# Fitting a helical minibinder to a lipocalin-like domain

The site on this lipocalin-like domain-containing protein from Bacteroidales posed a problem of mixed chemistry. Its strands set greasy side chains among asparagine, arginine and tyrosine, and its loops carried aspartates. A binder had to cover nonpolar surface without leaving polar groups short of partners. All structures and changes in binding described here were predicted by computer, and none was measured.

Target sequence: MKKIPTTGALLLLLWSCGGMSRQAKEIAGDYYNVQLSSELPVLELKKDGTSVVRNIAPDVLVMEVDGTWEIQGDSLIIVNDLNRKRLKGDTAIAGDIAPRIARKISSHDAHSITLSKDNIDYMYIRHHKESEK

Starting 78-residue binder: QKKKKIYLAFFFLHQLYQQMSGPREFKEAFNKILEQIEELAEDIETIDEEEFEKKIEKIMKELDEMKEKYEKKEKEKQ

Here is the predicted structure of the unmutated complex.
Amino acid sequence: MKKIPTTGALLLLLWSCGGMSRQAKEIAGDYYNVQLSSELPVLELKKDGTSVVRNIAPDVLVMEVDGTWEIQGDSLIIVNDLNRKRLKGDTAIAGDIAPRIARKISSHDAHSITLSKDNIDYMYIRHHKESEK
Amino acid sequence: QKKKKIYLAFFFLHQLYQQMSGPREFKEAFNKILEQIEELAEDIETIDEEEFEKKIEKIMKELDEMKEKYEKKEKEKQ
Repeated sequence: MKKIPTTGALLLLLWSCGGMSRQAKEIAGDYYNVQLSSELPVLELKKDGTSVVRNIAPDVLVMEVDGTWEIQGDSLIIVNDLNRKRLKGDTAIAGDIAPRIARKISSHDAHSITLSKDNIDYMYIRHHKESEK
Repeated sequence: QKKKKIYLAFFFLHQLYQQMSGPREFKEAFNKILEQIEELAEDIETIDEEEFEKKIEKIMKELDEMKEKYEKKEKEKQ
């Protein structure tokens, strides 16, 4: 039995940890729910692996939470740090924030991403670098 | 005032989506509510105030009912 224990294991770990590969770099970006806000993204998926998840009721409440994200297979995984949650506005309407969000990426392109859970799809609009008025 | 209520309906629907871990049986209800909010938002400039209040109240009730059913189902899975 041939064994390449140390070098082979390291290469496999590097290959397995390539979650910030080309696919993750394509997904990284700012994503908006334009029915809520064109000014503030509901998902920030940053190239350093950190994230911000928001929900926005304009002029009423902004909820946001910092976390980390990665791509696992065909799915976006976000782990929220509930110690880094921020609420601004009317906190009476704020619900709980899920500590972990897992959604299948059913499609994506330069302009949008569609996230799916149990065949419920939600499309978010992507802004590149320039914010618009 | 109508716009604020529409934004709140979208907010609660999106909040529920962000919370759901296994919403399969809610797919039809979720999409129906989303369509109802979108249609009401498109009619916002022309719809009679009393009819608007009736529709938004129904939407908010359906959202609350879906949230309650989801929470009950999640407890039963524990």

The binder's first helix lay against the target's strands, while the following loop and second helix reached the stretch from target Asp118 to Tyr122. Each design was made from, and compared with, the best so far, called the parent sequence. Every swap was in the binder.

## The first helix and its neighbours

The first design changed Tyr17 to Phe and Pro23 to Phe, for a predicted gain. At the end of the first helix, residue 17 gave up a hydrogen bond to the target's Leu115 backbone for nonpolar contact with that residue, while staying against Arg103, Ile120 and Tyr122. In the loop, Phe23 made a backbone hydrogen bond to target Asp118, which proline had only grazed. Either swap could have helped, and both entered the parent sequence.

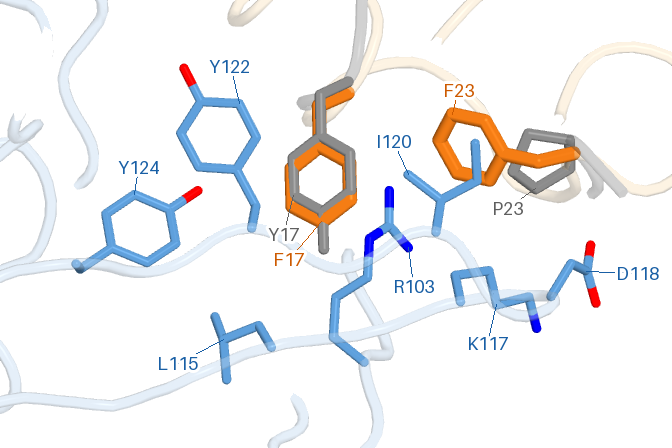
Tyr17 to Phe and Pro23 to Phe near target Arg103, Leu115 and Asp118, with old side chains gray, new ones orange and target residues blue. The close-ups each come from a single predicted structure, whose polar contacts are dashed; the discussion ignores those that don't recur across predictions.

With Phe12 to Leu and His14 to Met, the binder was expected to be weaker. Leu12 lost hold of target Ile93. Met14 still met target Tyr122 but could not reproduce histidine's hydrogen bonds to Asn55 and Tyr124, a plausible cost, though the swaps were not separated.

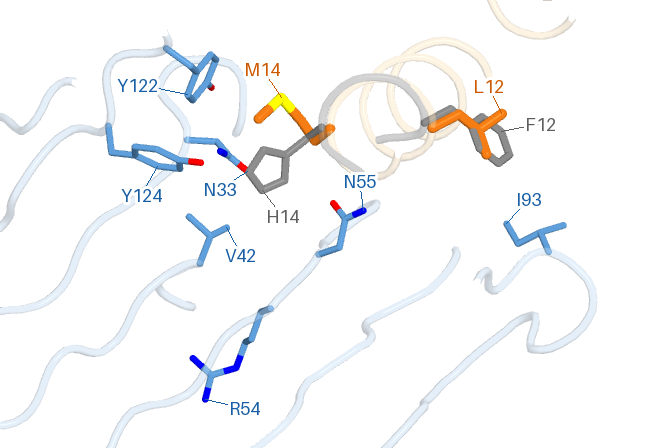
His14 to Met and Phe12 to Leu beside target Asn55, Ile93, Tyr122 and Tyr124.

Phe17 to Ala brought a large predicted loss, and no reliable binding position emerged. A methyl group presumably could not fill the space among target Arg103, Leu115, Ile120 and Tyr122.

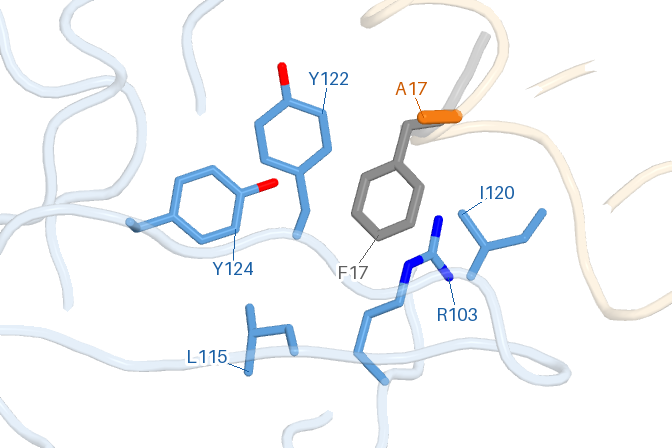
Phe17 to Ala among target Arg103, Leu115, Ile120 and Tyr122.

The predicted effect of Gln15 to Leu was negative. Leucine lay against target Asn55 and Gly95 but forfeited the hydrogen bond to the Gly95 backbone, suggesting that this edge preferred a polar side chain.

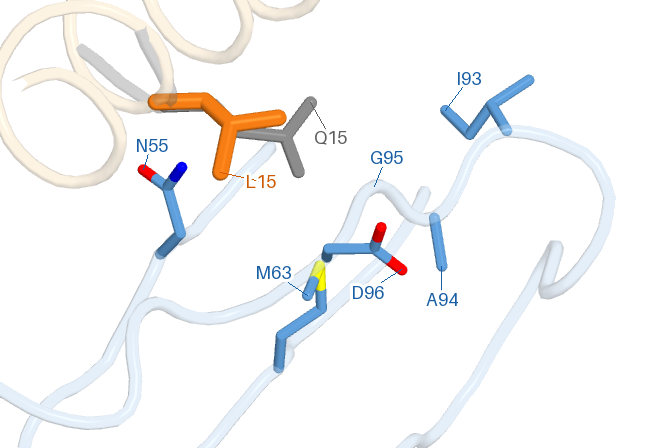
Gln15 to Leu near target Asn55 and Gly95.

## The flanks and the connecting loop

Pairing Phe10 to Lys with Lys27 to Arg gave a predicted loss. Lys10 stayed against target Gln35 and added a hydrogen bond to its backbone, while Arg27, in the second helix, kept lysine's contacts with target Asn119 and Ile120. These contacts did not explain the decline.

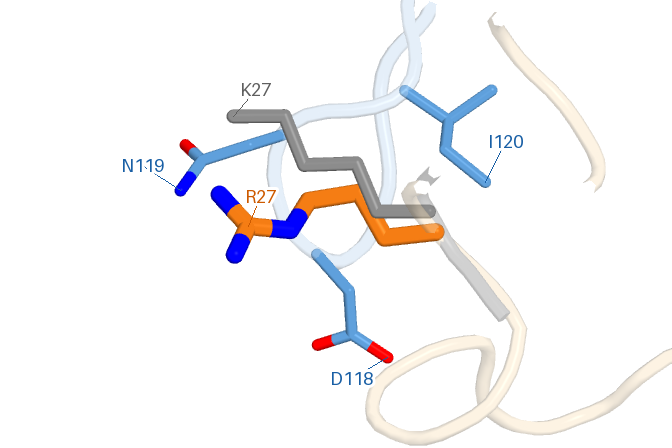
Lys27 to Arg beside target Asp118, Asn119 and Ile120.

Tyr7 to Pro with Arg24 to Lys was expected to make a far weaker binder, and the complex could not be modelled with confidence. Tyr7 had rested on target Leu36 and Pro58, whereas Arg24 only brushed Asp118. Proline, lacking an amide hydrogen, may have disrupted the first helix.

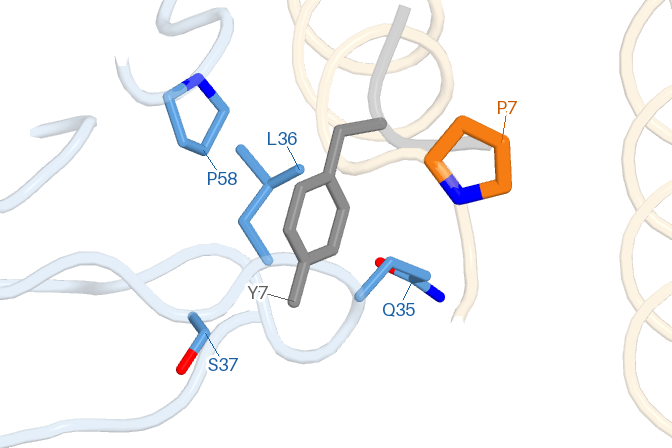
Tyr7 to Pro near target Leu36 and Pro58, with the variant laid onto the earlier design's pose.

Phe17 to Lys and Gly22 to Arg produced a large predicted loss, again without a dependable placement. Lysine would have brought positive charge to a largely nonpolar patch beside target Arg103. Replacing the flexible loop glycine, which had hardly met target Lys117 and Asp118, may also have mattered.

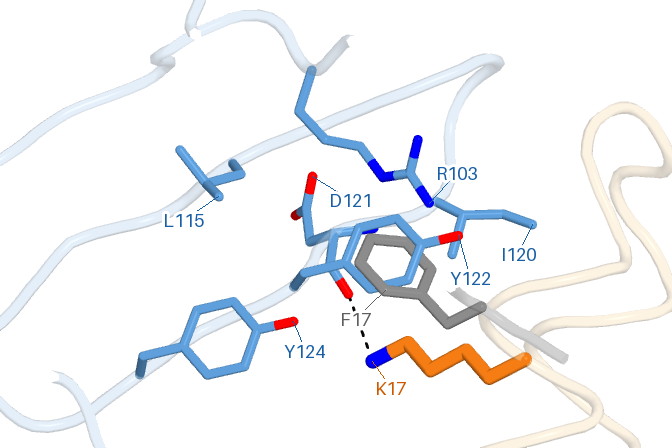
Phe17 to Lys near target Arg103, Leu115, Ile120 and Tyr122.

Gln18 to Leu with Arg24 to Lys was expected to give a stronger binder. Glutamine's hydrogen bonds to target Asn55 and the Arg54 backbone gave way to leucine's packing against Val53 and Asn55, plus a main-chain hydrogen bond with Ala98. Lys24 settled against target Asp118 and bonded to it through its own backbone. Burying leucine may have outweighed the lost polar bonds, but neither swap was tested alone. Both were carried forward, making proline the likelier culprit in the earlier Lys24 design.

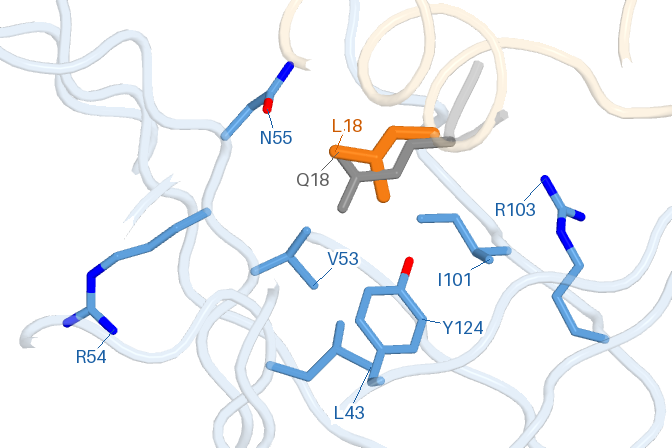
Gln18 to Leu among target Val53, Arg54, Asn55 and Ile101.

## The second helix and the rim

Tyr7 to Arg and Lys27 to Ile left predicted binding about the same. Arg7 preserved the contact with target Pro58, and residue 27 shifted from target Ile120 to Asp118. The parent sequence stayed.

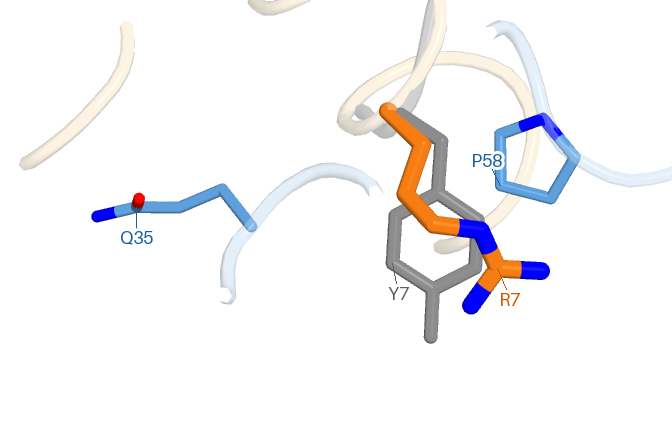
Tyr7 to Arg beside target Gln35 and Pro58.

For Leu34 to Arg, the predicted effect was positive. Leucine had made no lasting contact from the second helix, but arginine reached the target's Asp121 backbone with a hydrogen bond and lay against Tyr122. Binder Glu38 also bonded to target Gln35. Arginine's length and polar tip probably extended the interface, and the swap joined the parent sequence.

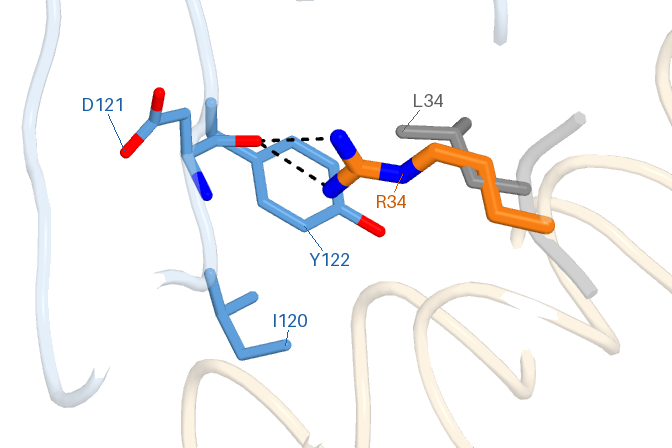
Leu34 to Arg near target Ile120, Asp121 and Tyr122.

Phe12 to Tyr with Lys27 to Arg was predicted to be neutral and was not kept. Tyr12 drew back from target Ile93, while Arg27 touched target Asn119 as well as Ile120. This tolerance of Arg27 pointed toward Lys10 in the earlier loss, although the parent sequence had since changed.

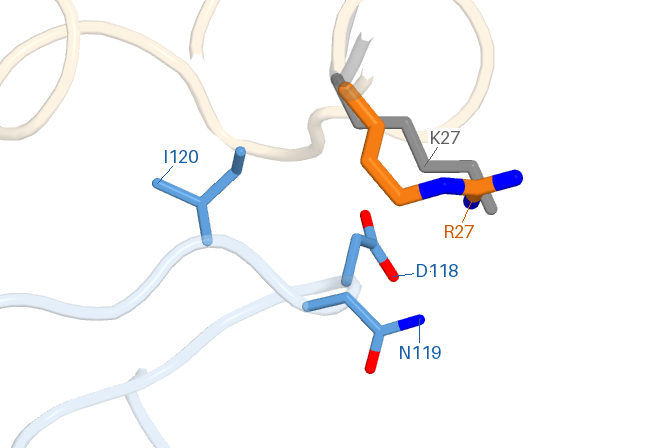
Lys27 to Arg alongside target Asn119 and Ile120.

Little predicted change followed Tyr7 to Glu and Asn31 to Gln, so neither was retained. Glu7 kept target Pro58 but lost Gln35. In the second helix, Gln31 preserved the hydrogen bond to the target's Asn119 backbone and added contact with Ile120.

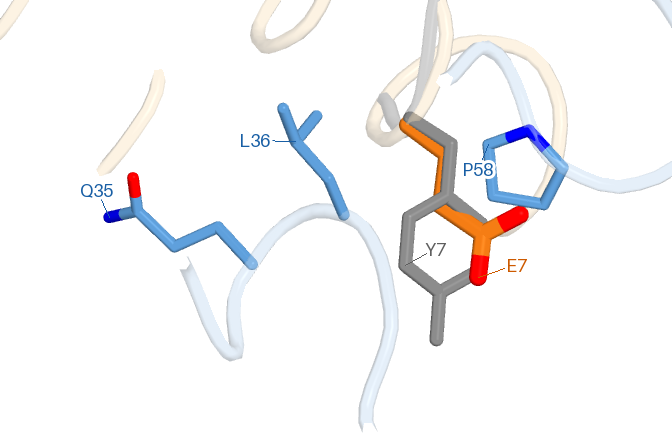
Tyr7 to Glu near target Gln35, Leu36 and Pro58.

## Along the strands and their edges

His14 to Ile was expected to weaken the binder. Isoleucine still touched target Asn55 and Tyr122, but lost Leu36, Val42 and Tyr124 along with histidine's hydrogen bonds. As with methionine, a nonpolar side chain seemed a poor substitute for a ring that could both pack and bond.

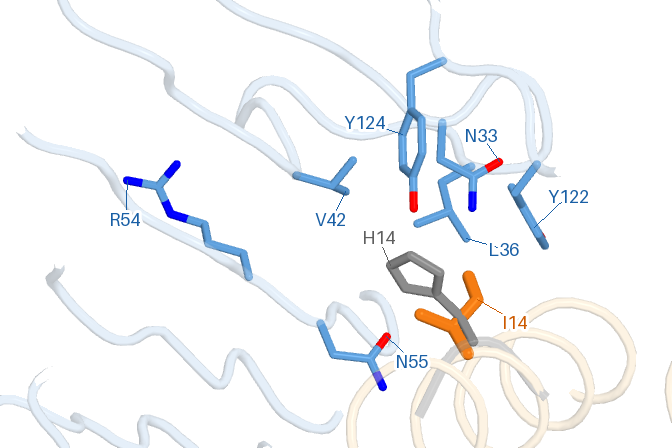
His14 to Ile among target Leu36, Val42, Asn55, Tyr122 and Tyr124.

A large predicted loss came with Phe11 to Glu and Arg34 to Asn. Glu11 bonded to the target's Ile56 backbone but abandoned Ala57, Met63 and Ile93, a greasy surface ill suited to a carboxylate. The shorter Asn34 no longer reached target Asp121 or Tyr122. Both changes probably contributed.

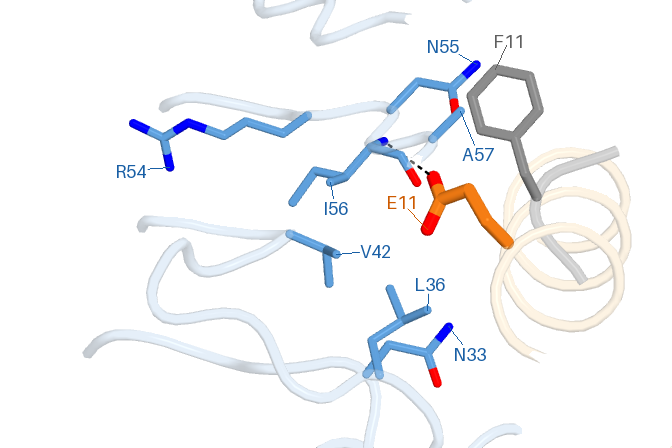
Phe11 to Glu beside target Asn55, Ile56 and Ala57.

Tyr7 to Arg with Phe12 to Lys made no clear predicted difference and was set aside. Arg7 held target Pro58 but not Gln35, and Lys12 let go of target Ile93. Residue 12's contact thus looked dispensable, pointing to Met14 in the earlier Leu12 design.

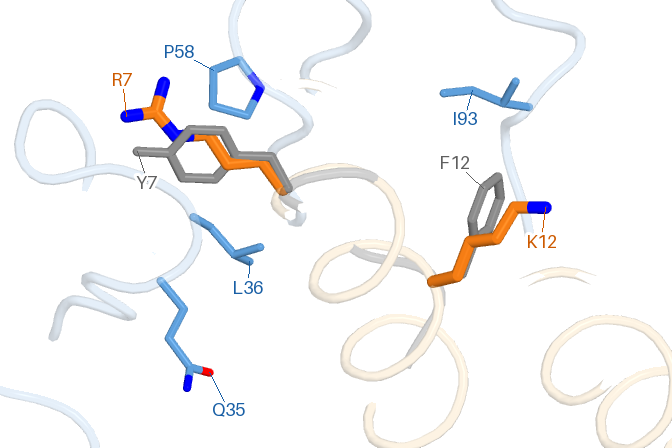
Tyr7 to Arg and Phe12 to Lys near target Gln35, Pro58 and Ile93.

Phe10 to Tyr and Phe17 to Met were expected to bind about as well as the parent sequence, which stayed. Tyr10 remained against target Gln35. Met17 kept the backbone hydrogen bond to target Arg103 and contact with Tyr122, though its other packing lapsed. Nonpolar bulk apparently sufficed here without a ring.

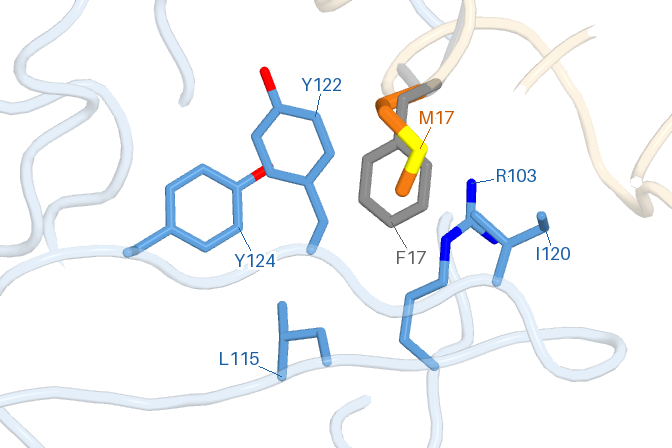
Phe17 to Met among target Arg103, Leu115, Ile120 and Tyr122.

The predicted effect of Gln19 to Ala and Ala29 to Asp was negligible, and neither was adopted. Ala19 still touched target Asp96, while residue 29, in the second helix, stayed clear of the target either way.

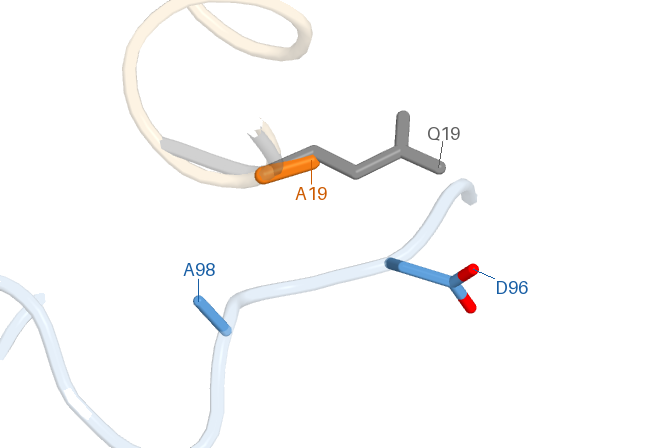
Gln19 to Ala near target Asp96 and Ala98.

## What the site favored

The best design overall carried Tyr17 to Phe, Gln18 to Leu, Pro23 to Phe, Arg24 to Lys and Leu34 to Arg. It was expected to be a far stronger binder than the start, with a confidently modelled interface.

Final sequence: QKKKKIYLAFFFLHQLFLQMSGFKEFKEAFNKIREQIEELAEDIETIDEEEFEKKIEKIMKELDEMKEKYEKKEKEKQ

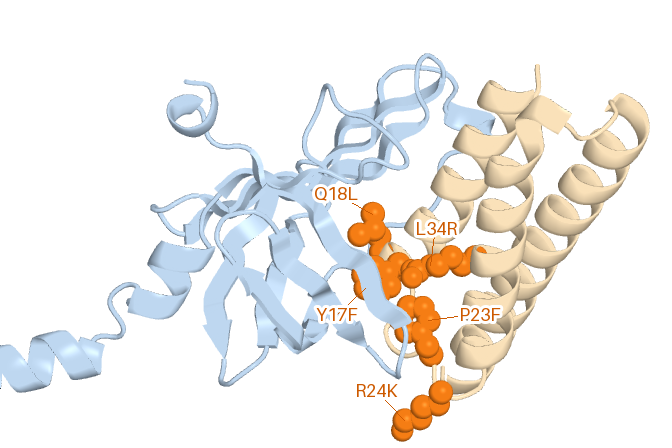
The final complex, with the target pale blue, the binder pale orange and side chains that differ from the start as orange spheres.

The predictions favored a first helix matched to the target's mixed surface. Binder His14 supplied a polar ring for target Asn55 and Tyr124, and position 17 needed a large uncharged side chain, with Phe or Met serving, near target Leu115, Ile120 and Tyr122. Binder Gln15 suited the polar edge. On the evidence of paired swaps, the predictions also favored binder Phe11 over target Met63 and Ile93, Leu18 against target Val53, and Phe23 and Lys24 beside target Asp118. From the second helix, Arg34 offered the reach for the target's Asp121 backbone.

Binder positions 7, 12, 19, 27, 29 and 31 tolerated some change. The predictions argued against nonpolar replacements at 14 or 15 and alanine at 17 and, less directly, against charge at 10, 11 or 17 and proline in the first helix.